# A minibinder on the PpiC domain of mouse Pin1

The binder covers a shallow pocket of leucine, methionine, phenylalanine and histidine side chains, bordered by a basic loop, a short serine-bearing helix and a glutamine-rich loop. This surface belongs to the PpiC domain of mouse peptidyl-prolyl cis-trans isomerase NIMA-interacting 1 (Pin1).

Target sequence: PAKVRCSHLLVKHSQSRRPSSWRQEKITRSKEEALELINGYIQKIKSGEEDFESLASQFSDCSSAKARGDLGPFSRGQMQKPFEDASFALRTGEMSGPVFTDSGIHIILRTE

Starting binder, 65 residues: MRRELYRRFARVALEVFEGGGDSFDAYYEVKRRFSPEEMEEIAREVLFKEEDDELQEEAVRVVRQ

A model of the two together, with the target as the first chain:
């Protein structure tokens, strides 16, 4: 498709390019701890214990948490490459595994 | 891209980076503050895919012109 619409949940860590967020002025968790958090969230979503939008709203280190993680539609060439590739590989309604960018570790849900 | 639109974009991006945000925060905030038409124009000219350092350096350069 020419465009996709995705939401994401970002967990930052101490090696993130910008280790700060609306949740925490200085993010000190390790990359390994961030991955553990991401994997835990994935398990809760897949089991039905939590839904993606709820976890993104509460725990994402991106300002898009205020919109339940929604980034809106985007084309290729607009996002960091690992994020773009993962997003365009998803079918509508599908969720990614952990995706690593300079920002941190993402879970991506394609909504359109 | 219109020069004034590019400067408005750069100011918003710089605010985000100076506040500790990254390119995803910048993308989210720009989409909130610009019309769909303006966002299409920005997206054609600006590579949000660049690493945060590169995008921040570009925003500083544009604001200082």

All structures here are modeled, and the effects on binding are estimates that no experiment has tested.

## Binder helices 2 and 3 and the pocket rim

The first design carries Glu40Asp/Arg44Asp in helix 3. Binder Glu40 forms a salt bridge with target Lys3, while Arg44 has no steady partner. Under these mutations, predicted affinity holds steady, and the starting binder remains the incumbent. Asp40 keeps the bridge and Asp44 stays free, so the shorter acid seems sufficient at position 40.

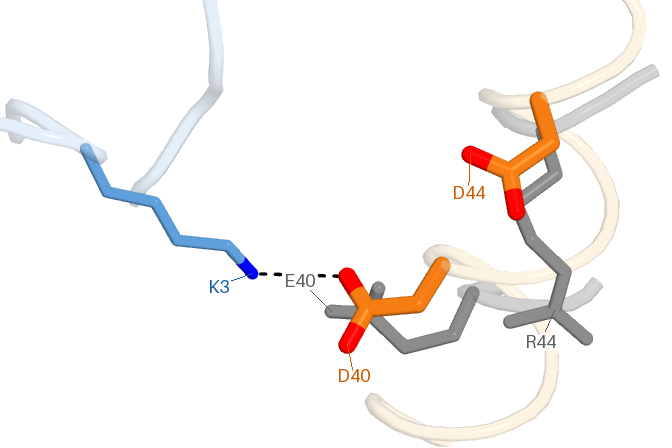
Glu40Asp/Arg44Asp with target Lys3, showing old side chains in gray, new ones in orange and the target in blue. Throughout, dashed lines are the polar contacts of just the one model drawn; the text goes by what most predictions agree on, which may be fewer bonds.

Ser23Tyr/Tyr28Trp/Gln56Phe replaces a serine hydrogen-bonded to target Gln80, a tyrosine resting on target Ser63 and Ser64, and a glutamine hydrogen-bonded to target Arg18. As a result, a little predicted affinity is lost, and the incumbent stays. Tyr23 meets target Gln78, Met79 and Gln80, and Trp28 extends to target Lys66, but Phe56 only grazes Arg18. The added packing may not repay the lost polar contacts.

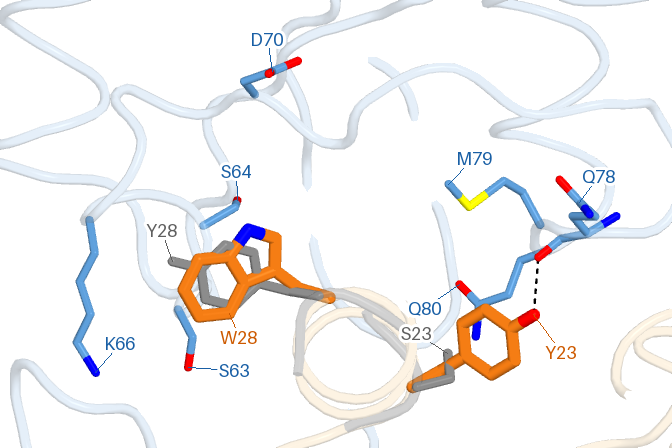
Tyr28Trp and Ser23Tyr with target Ser63, Ser64, Lys66 and Gln78 to Gln80.

Lys49Ile/Asp52Glu changes a loop lysine lying against target Gly77 and Met79, and a helix 4 aspartate against target Arg17. In this model, the pair appears to leave binding no better or worse, and it is not kept. Glu52 adds a salt bridge to target Arg18 and a hydrogen bond to target Ser103, while Ile49 loses contact. The gains and losses may cancel.

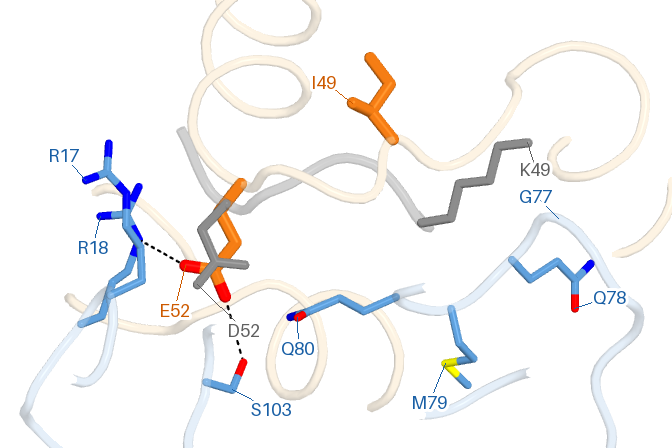
Asp52Glu and Lys49Ile with target Arg17, Arg18, Gly77, Met79 and Ser103.

## The central pocket and the target's basic loop

In Gly21Trp/Phe24Asn/Glu51Asn, the original glycine grazes target Arg18 and the glutamate sits near target Asp102. Binder Phe24 fills the pocket among target His8, Leu71, Met79, Gln80, Phe83, Ser103 and His106. The set appears strongly detrimental to predicted binding and is dropped. The binder can no longer be placed reliably. A small polar asparagine probably suits this largely nonpolar pocket poorly, though the other mutations may contribute.

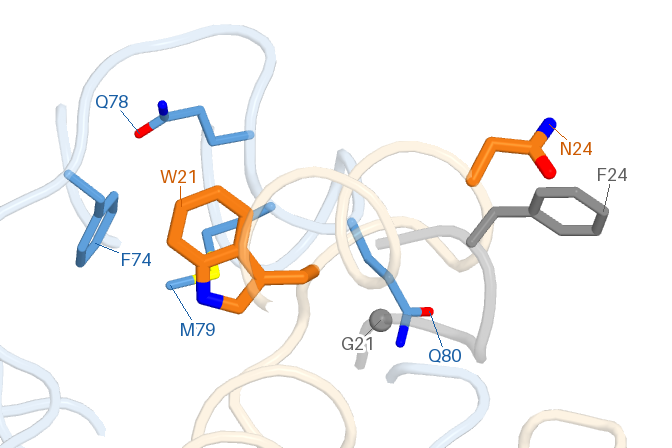
Phe24Asn and Gly21Trp, with the old binder overlaid on the new pose, beside target Phe74 and Gln78 to Gln80.

Asp22Tyr/Asp53Trp exchanges two acids for aromatics. Binder Asp22 pairs with target Lys12, leans on Arg18 and hydrogen-bonds to Ser103, while binder Asp53 pairs with target Arg17. With these mutations, the binder is predicted to bind far less tightly, and the incumbent stands. The resulting pose is too uncertain to read. Losing negative charge opposite the basic loop is a plausible cause, as is the added bulk.

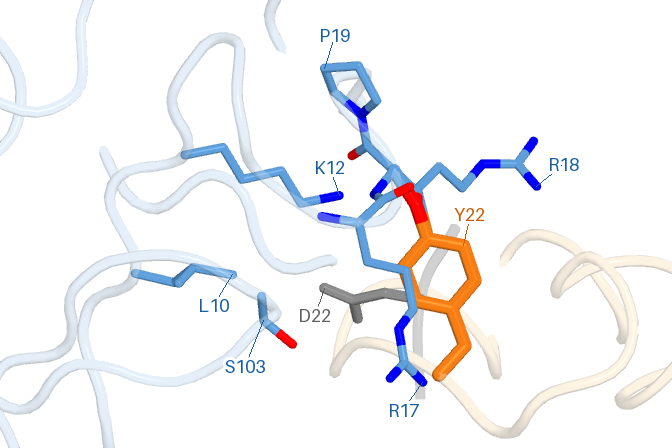
Asp22Tyr with target Lys12, Arg17, Arg18 and Ser103.

Glu40Asp/Gln56Glu alters the acid paired with target Lys3 and the amide hydrogen-bonded to target Arg18. Under this pair, predicted affinity goes up slightly, and the design becomes the incumbent. Asp40 keeps its bridge, Glu56 forms one with Arg18, and binder Asp52 gains a hydrogen bond to target Gln80. Added charge in a side chain of similar shape plausibly suits the arginine, although neither mutation is tested alone.

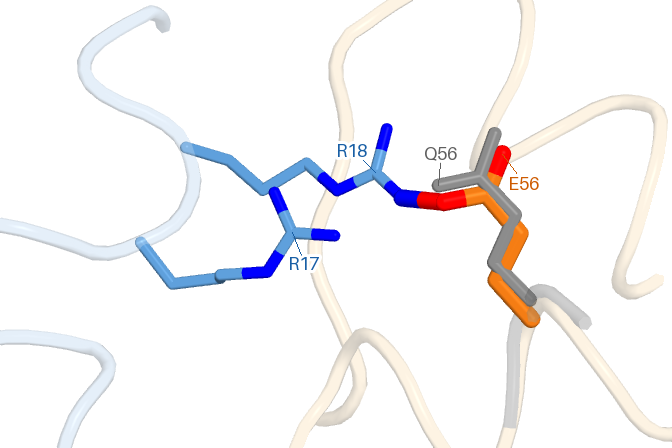
Gln56Glu with target Arg17 and Arg18.

Gly20Asn/Asp22Met/Phe24Ile changes a glycine skimming the basic loop, the aspartate paired with target Lys12, and the phenylalanine in the pocket. As a result, much predicted affinity is lost, and the design is discarded. No dependable pose emerges. Methionine cannot form the salt bridge, and branched isoleucine may be a poor substitute for a flat ring, but their effects cannot be separated.

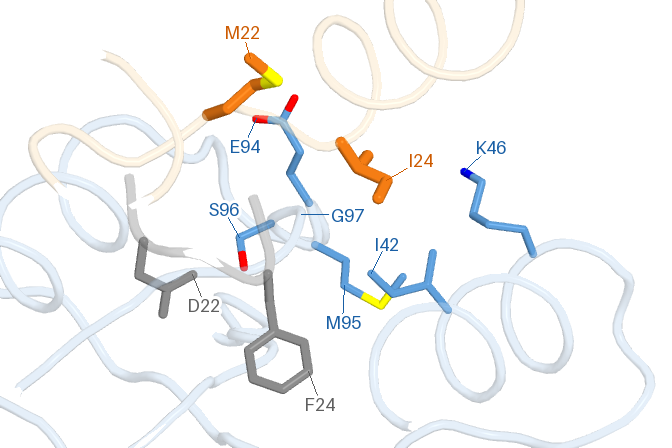
Phe24Ile and Asp22Met, with the old binder overlaid on the new pose, beside target Ile42, Lys46 and Glu94 to Gly97.

## The target surface from Ser63 to Gln80

In Ala26Val/Tyr27Phe/Glu50Met, the original alanine has no steady contact, the tyrosine lies on target Gln78 and Met79, and the glutamate brushes target Gln80. In this model, the set appears to leave the binder far better at binding, and it becomes the incumbent. Phe27 settles against target Leu71 and Met79, while Val26 and Met50 make no lasting contact. Binder Phe48 gains target Met79 and Gln80, and binder Asp40 hydrogen-bonds to target Gln78. A ring without its hydroxyl may better suit this nonpolar patch, though the other mutations could act indirectly.

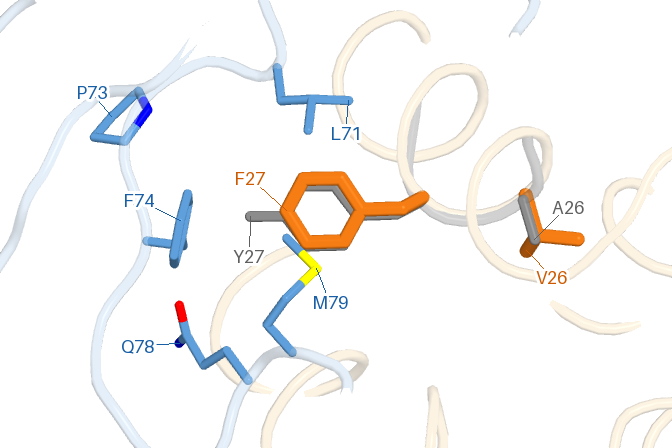
Tyr27Phe and Ala26Val with target Leu71, Pro73, Phe74, Gln78 and Met79.

Arg11Glu/Ser35Pro/Arg44Asp changes two residues without steady target contacts, along with Arg44, which now brushes target Gly77 and Gln78. The combination appears beneficial to predicted binding and is carried forward. Asp44 hydrogen-bonds to target Gln78, a contact it lacks in the first design, which may explain the different outcome. Glu11 and Pro35 stay off the target, so any contribution would presumably come through overall charge or loop stiffness.

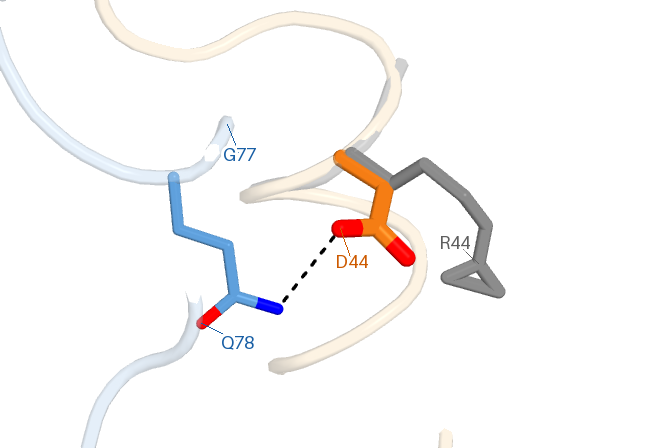
Arg44Asp with target Gly77 and Gln78.

Tyr28Leu/Glu56Trp replaces the ring covering target Ser63, Ser64 and Ala67, and the acid paired with target Arg18. With these mutations, the modeled binder appears to bind far less tightly, so neither is kept. Leu28 touches target Ser64 and Leu71, Trp56 merely grazes target Arg17, and binder Asp40 loses its partners. Reduced coverage of the short helix and the missing salt bridges are likely costs.

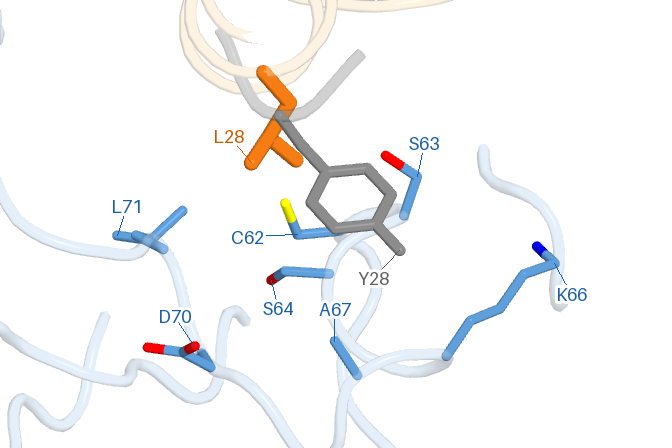
Tyr28Leu with target Ser63, Ser64, Ala67 and Leu71.

Phe27Trp/Asp44Tyr/Lys49Thr alters the ring on target Leu71 and Met79, the acid bonded to target Gln78, and a lysine hydrogen-bonded to the backbone of target Gly77. Under this set, predicted affinity goes down sharply, and the incumbent stays. Trp27 reaches further, adding target Phe74 and Gln78, but Tyr44 and Thr49 lose their predecessors' hydrogen bonds. Binder Lys31 also loses its bond to target Pro73. The broader ring apparently fails to offset these losses and may itself displace its neighbors.

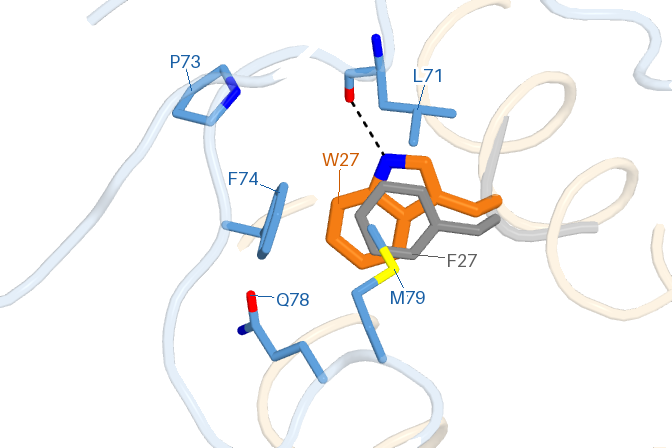
Phe27Trp with target Leu71, Pro73, Phe74, Gln78 and Met79.

Asp44Arg/Glu51Pro changes the acid bonded to target Gln78 and a glutamate that pairs with target Arg17 while lying near target Asp102. As a result, predicted affinity is lost, and the pair is dropped. Arg44 touches Gln78 and bonds to the backbone of target Arg76, whereas Pro51 makes no steady contact. Removing both acids may weaken attraction to the target's basic residues, and proline may reshape the binder loop.

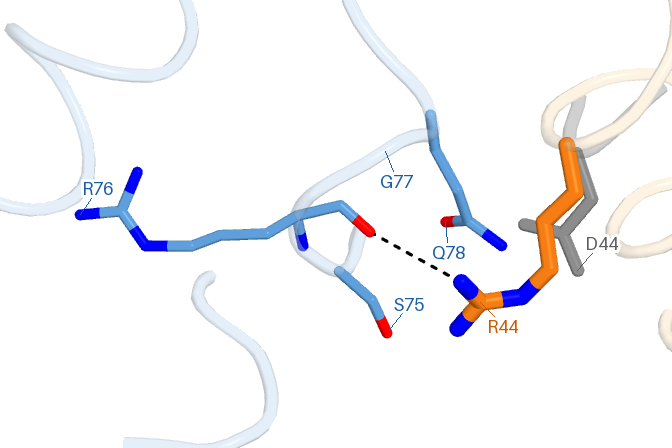
Asp44Arg with target Ser75, Arg76, Gly77 and Gln78.

## The target's Leu71 strand and Lys3

In Gly19Leu/Phe27Leu/Asp40Thr, the original glycine skims target Ser20, the ring lies on target Leu71 and Met79, and the acid engages target Lys3 and Gln78. The set appears highly detrimental to predicted binding and is not retained. Both leucines keep their predecessors' partners, but Thr40 holds neither, and binder Phe24 slips off target Met79. The lost acid and a smaller side chain at position 27 could both contribute.

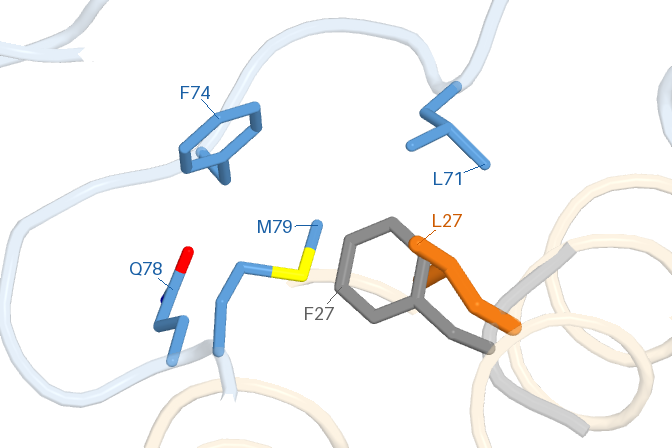
Phe27Leu with target Leu71, Phe74, Gln78 and Met79.

Phe17Trp/Lys31Leu/Asp40Leu changes the ring against target Arg18 and the same acid in helix 3. It also replaces binder Lys31, which runs along target Leu71 and Gly72 and hydrogen-bonds to the Pro73 backbone. In this model, the mutations appear to leave the binder far worse at binding, and the incumbent remains. The placement is too doubtful to assign contacts. Leucine side chains cannot supply the polar bonds at positions 31 and 40, which is one plausible cause.

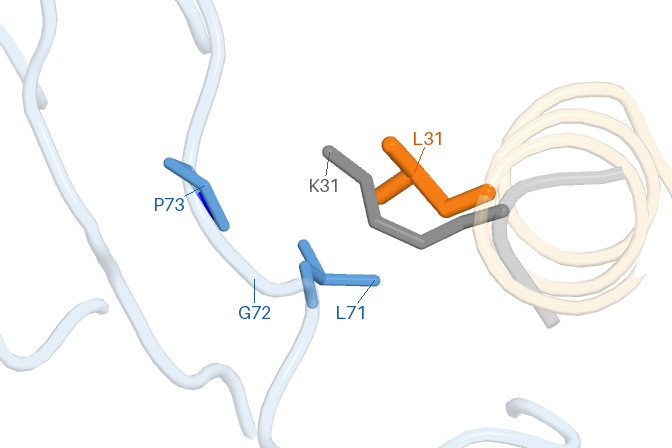
Lys31Leu with target Leu71, Gly72 and Pro73.

Lys31Phe/Asp52Trp replaces that same lysine and an aspartate that touches target Arg17 and shares a backbone hydrogen bond with target Arg18. With this pair, the binder is expected to bind far less tightly, and the design is set aside. Phe31 covers target Leu71 to Pro73 and Trp52 lies against both arginines, but neither keeps the earlier hydrogen bond. Packing alone seems a poor replacement for the polar contacts.

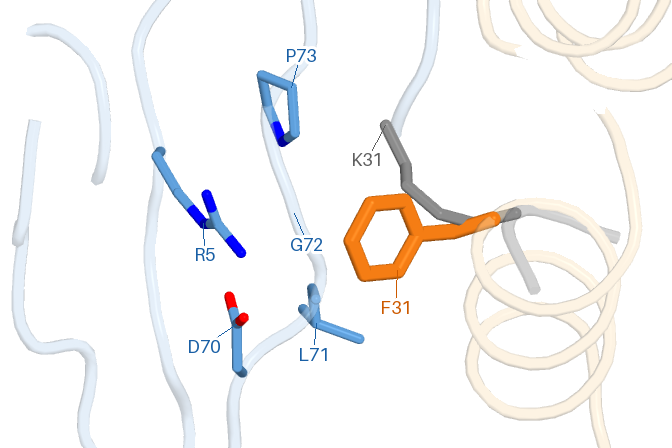
Lys31Phe with target Arg5, Asp70, Leu71, Gly72 and Pro73.

## The whole interface

The best design comes from the Arg11Glu/Ser35Pro/Arg44Asp step and inherits Glu40Asp/Gln56Glu and Ala26Val/Tyr27Phe/Glu50Met. It is predicted to bind far better than the starting binder, with a confidently modeled interface.

Final sequence: MRRELYRRFAEVALEVFEGGGDSFDVFYEVKRRFPPEEMDEIADEVLFKMEDDELEEEAVRVVRQ

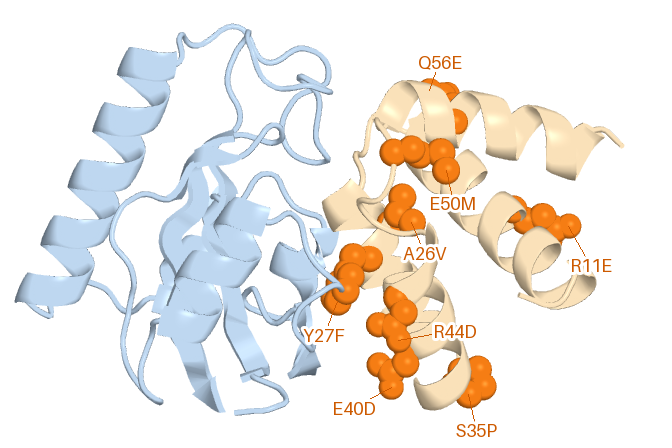
The final complex, with the target in pale blue, the binder in pale orange and side chains that differ from the start as orange spheres.

The predictions favor an aromatic face on binder helix 2, with Phe24 in the pocket, Phe27 on target Leu71 and Met79, and Tyr28 over the short target helix. Beside these rings, binder Lys31 bonds to the backbone of target Pro73, and binder Asp25, which is never varied, bonds to target Ser63.

Around this core, the predictions favor acids. Binder Asp22 faces target Lys12, and binder Glu51, Asp52, Asp53 and Glu56 face target Arg17 and Arg18. On helix 3, Asp40 and Asp44 bond to target Gln78, with Asp40 also reaching target Lys3.

Because every design combines mutations, preferences at single positions remain inferences. With that limit, the models argue against replacing the central rings with aliphatic or small polar residues, and against trading the rim's salt bridges and hydrogen bonds for hydrophobic bulk.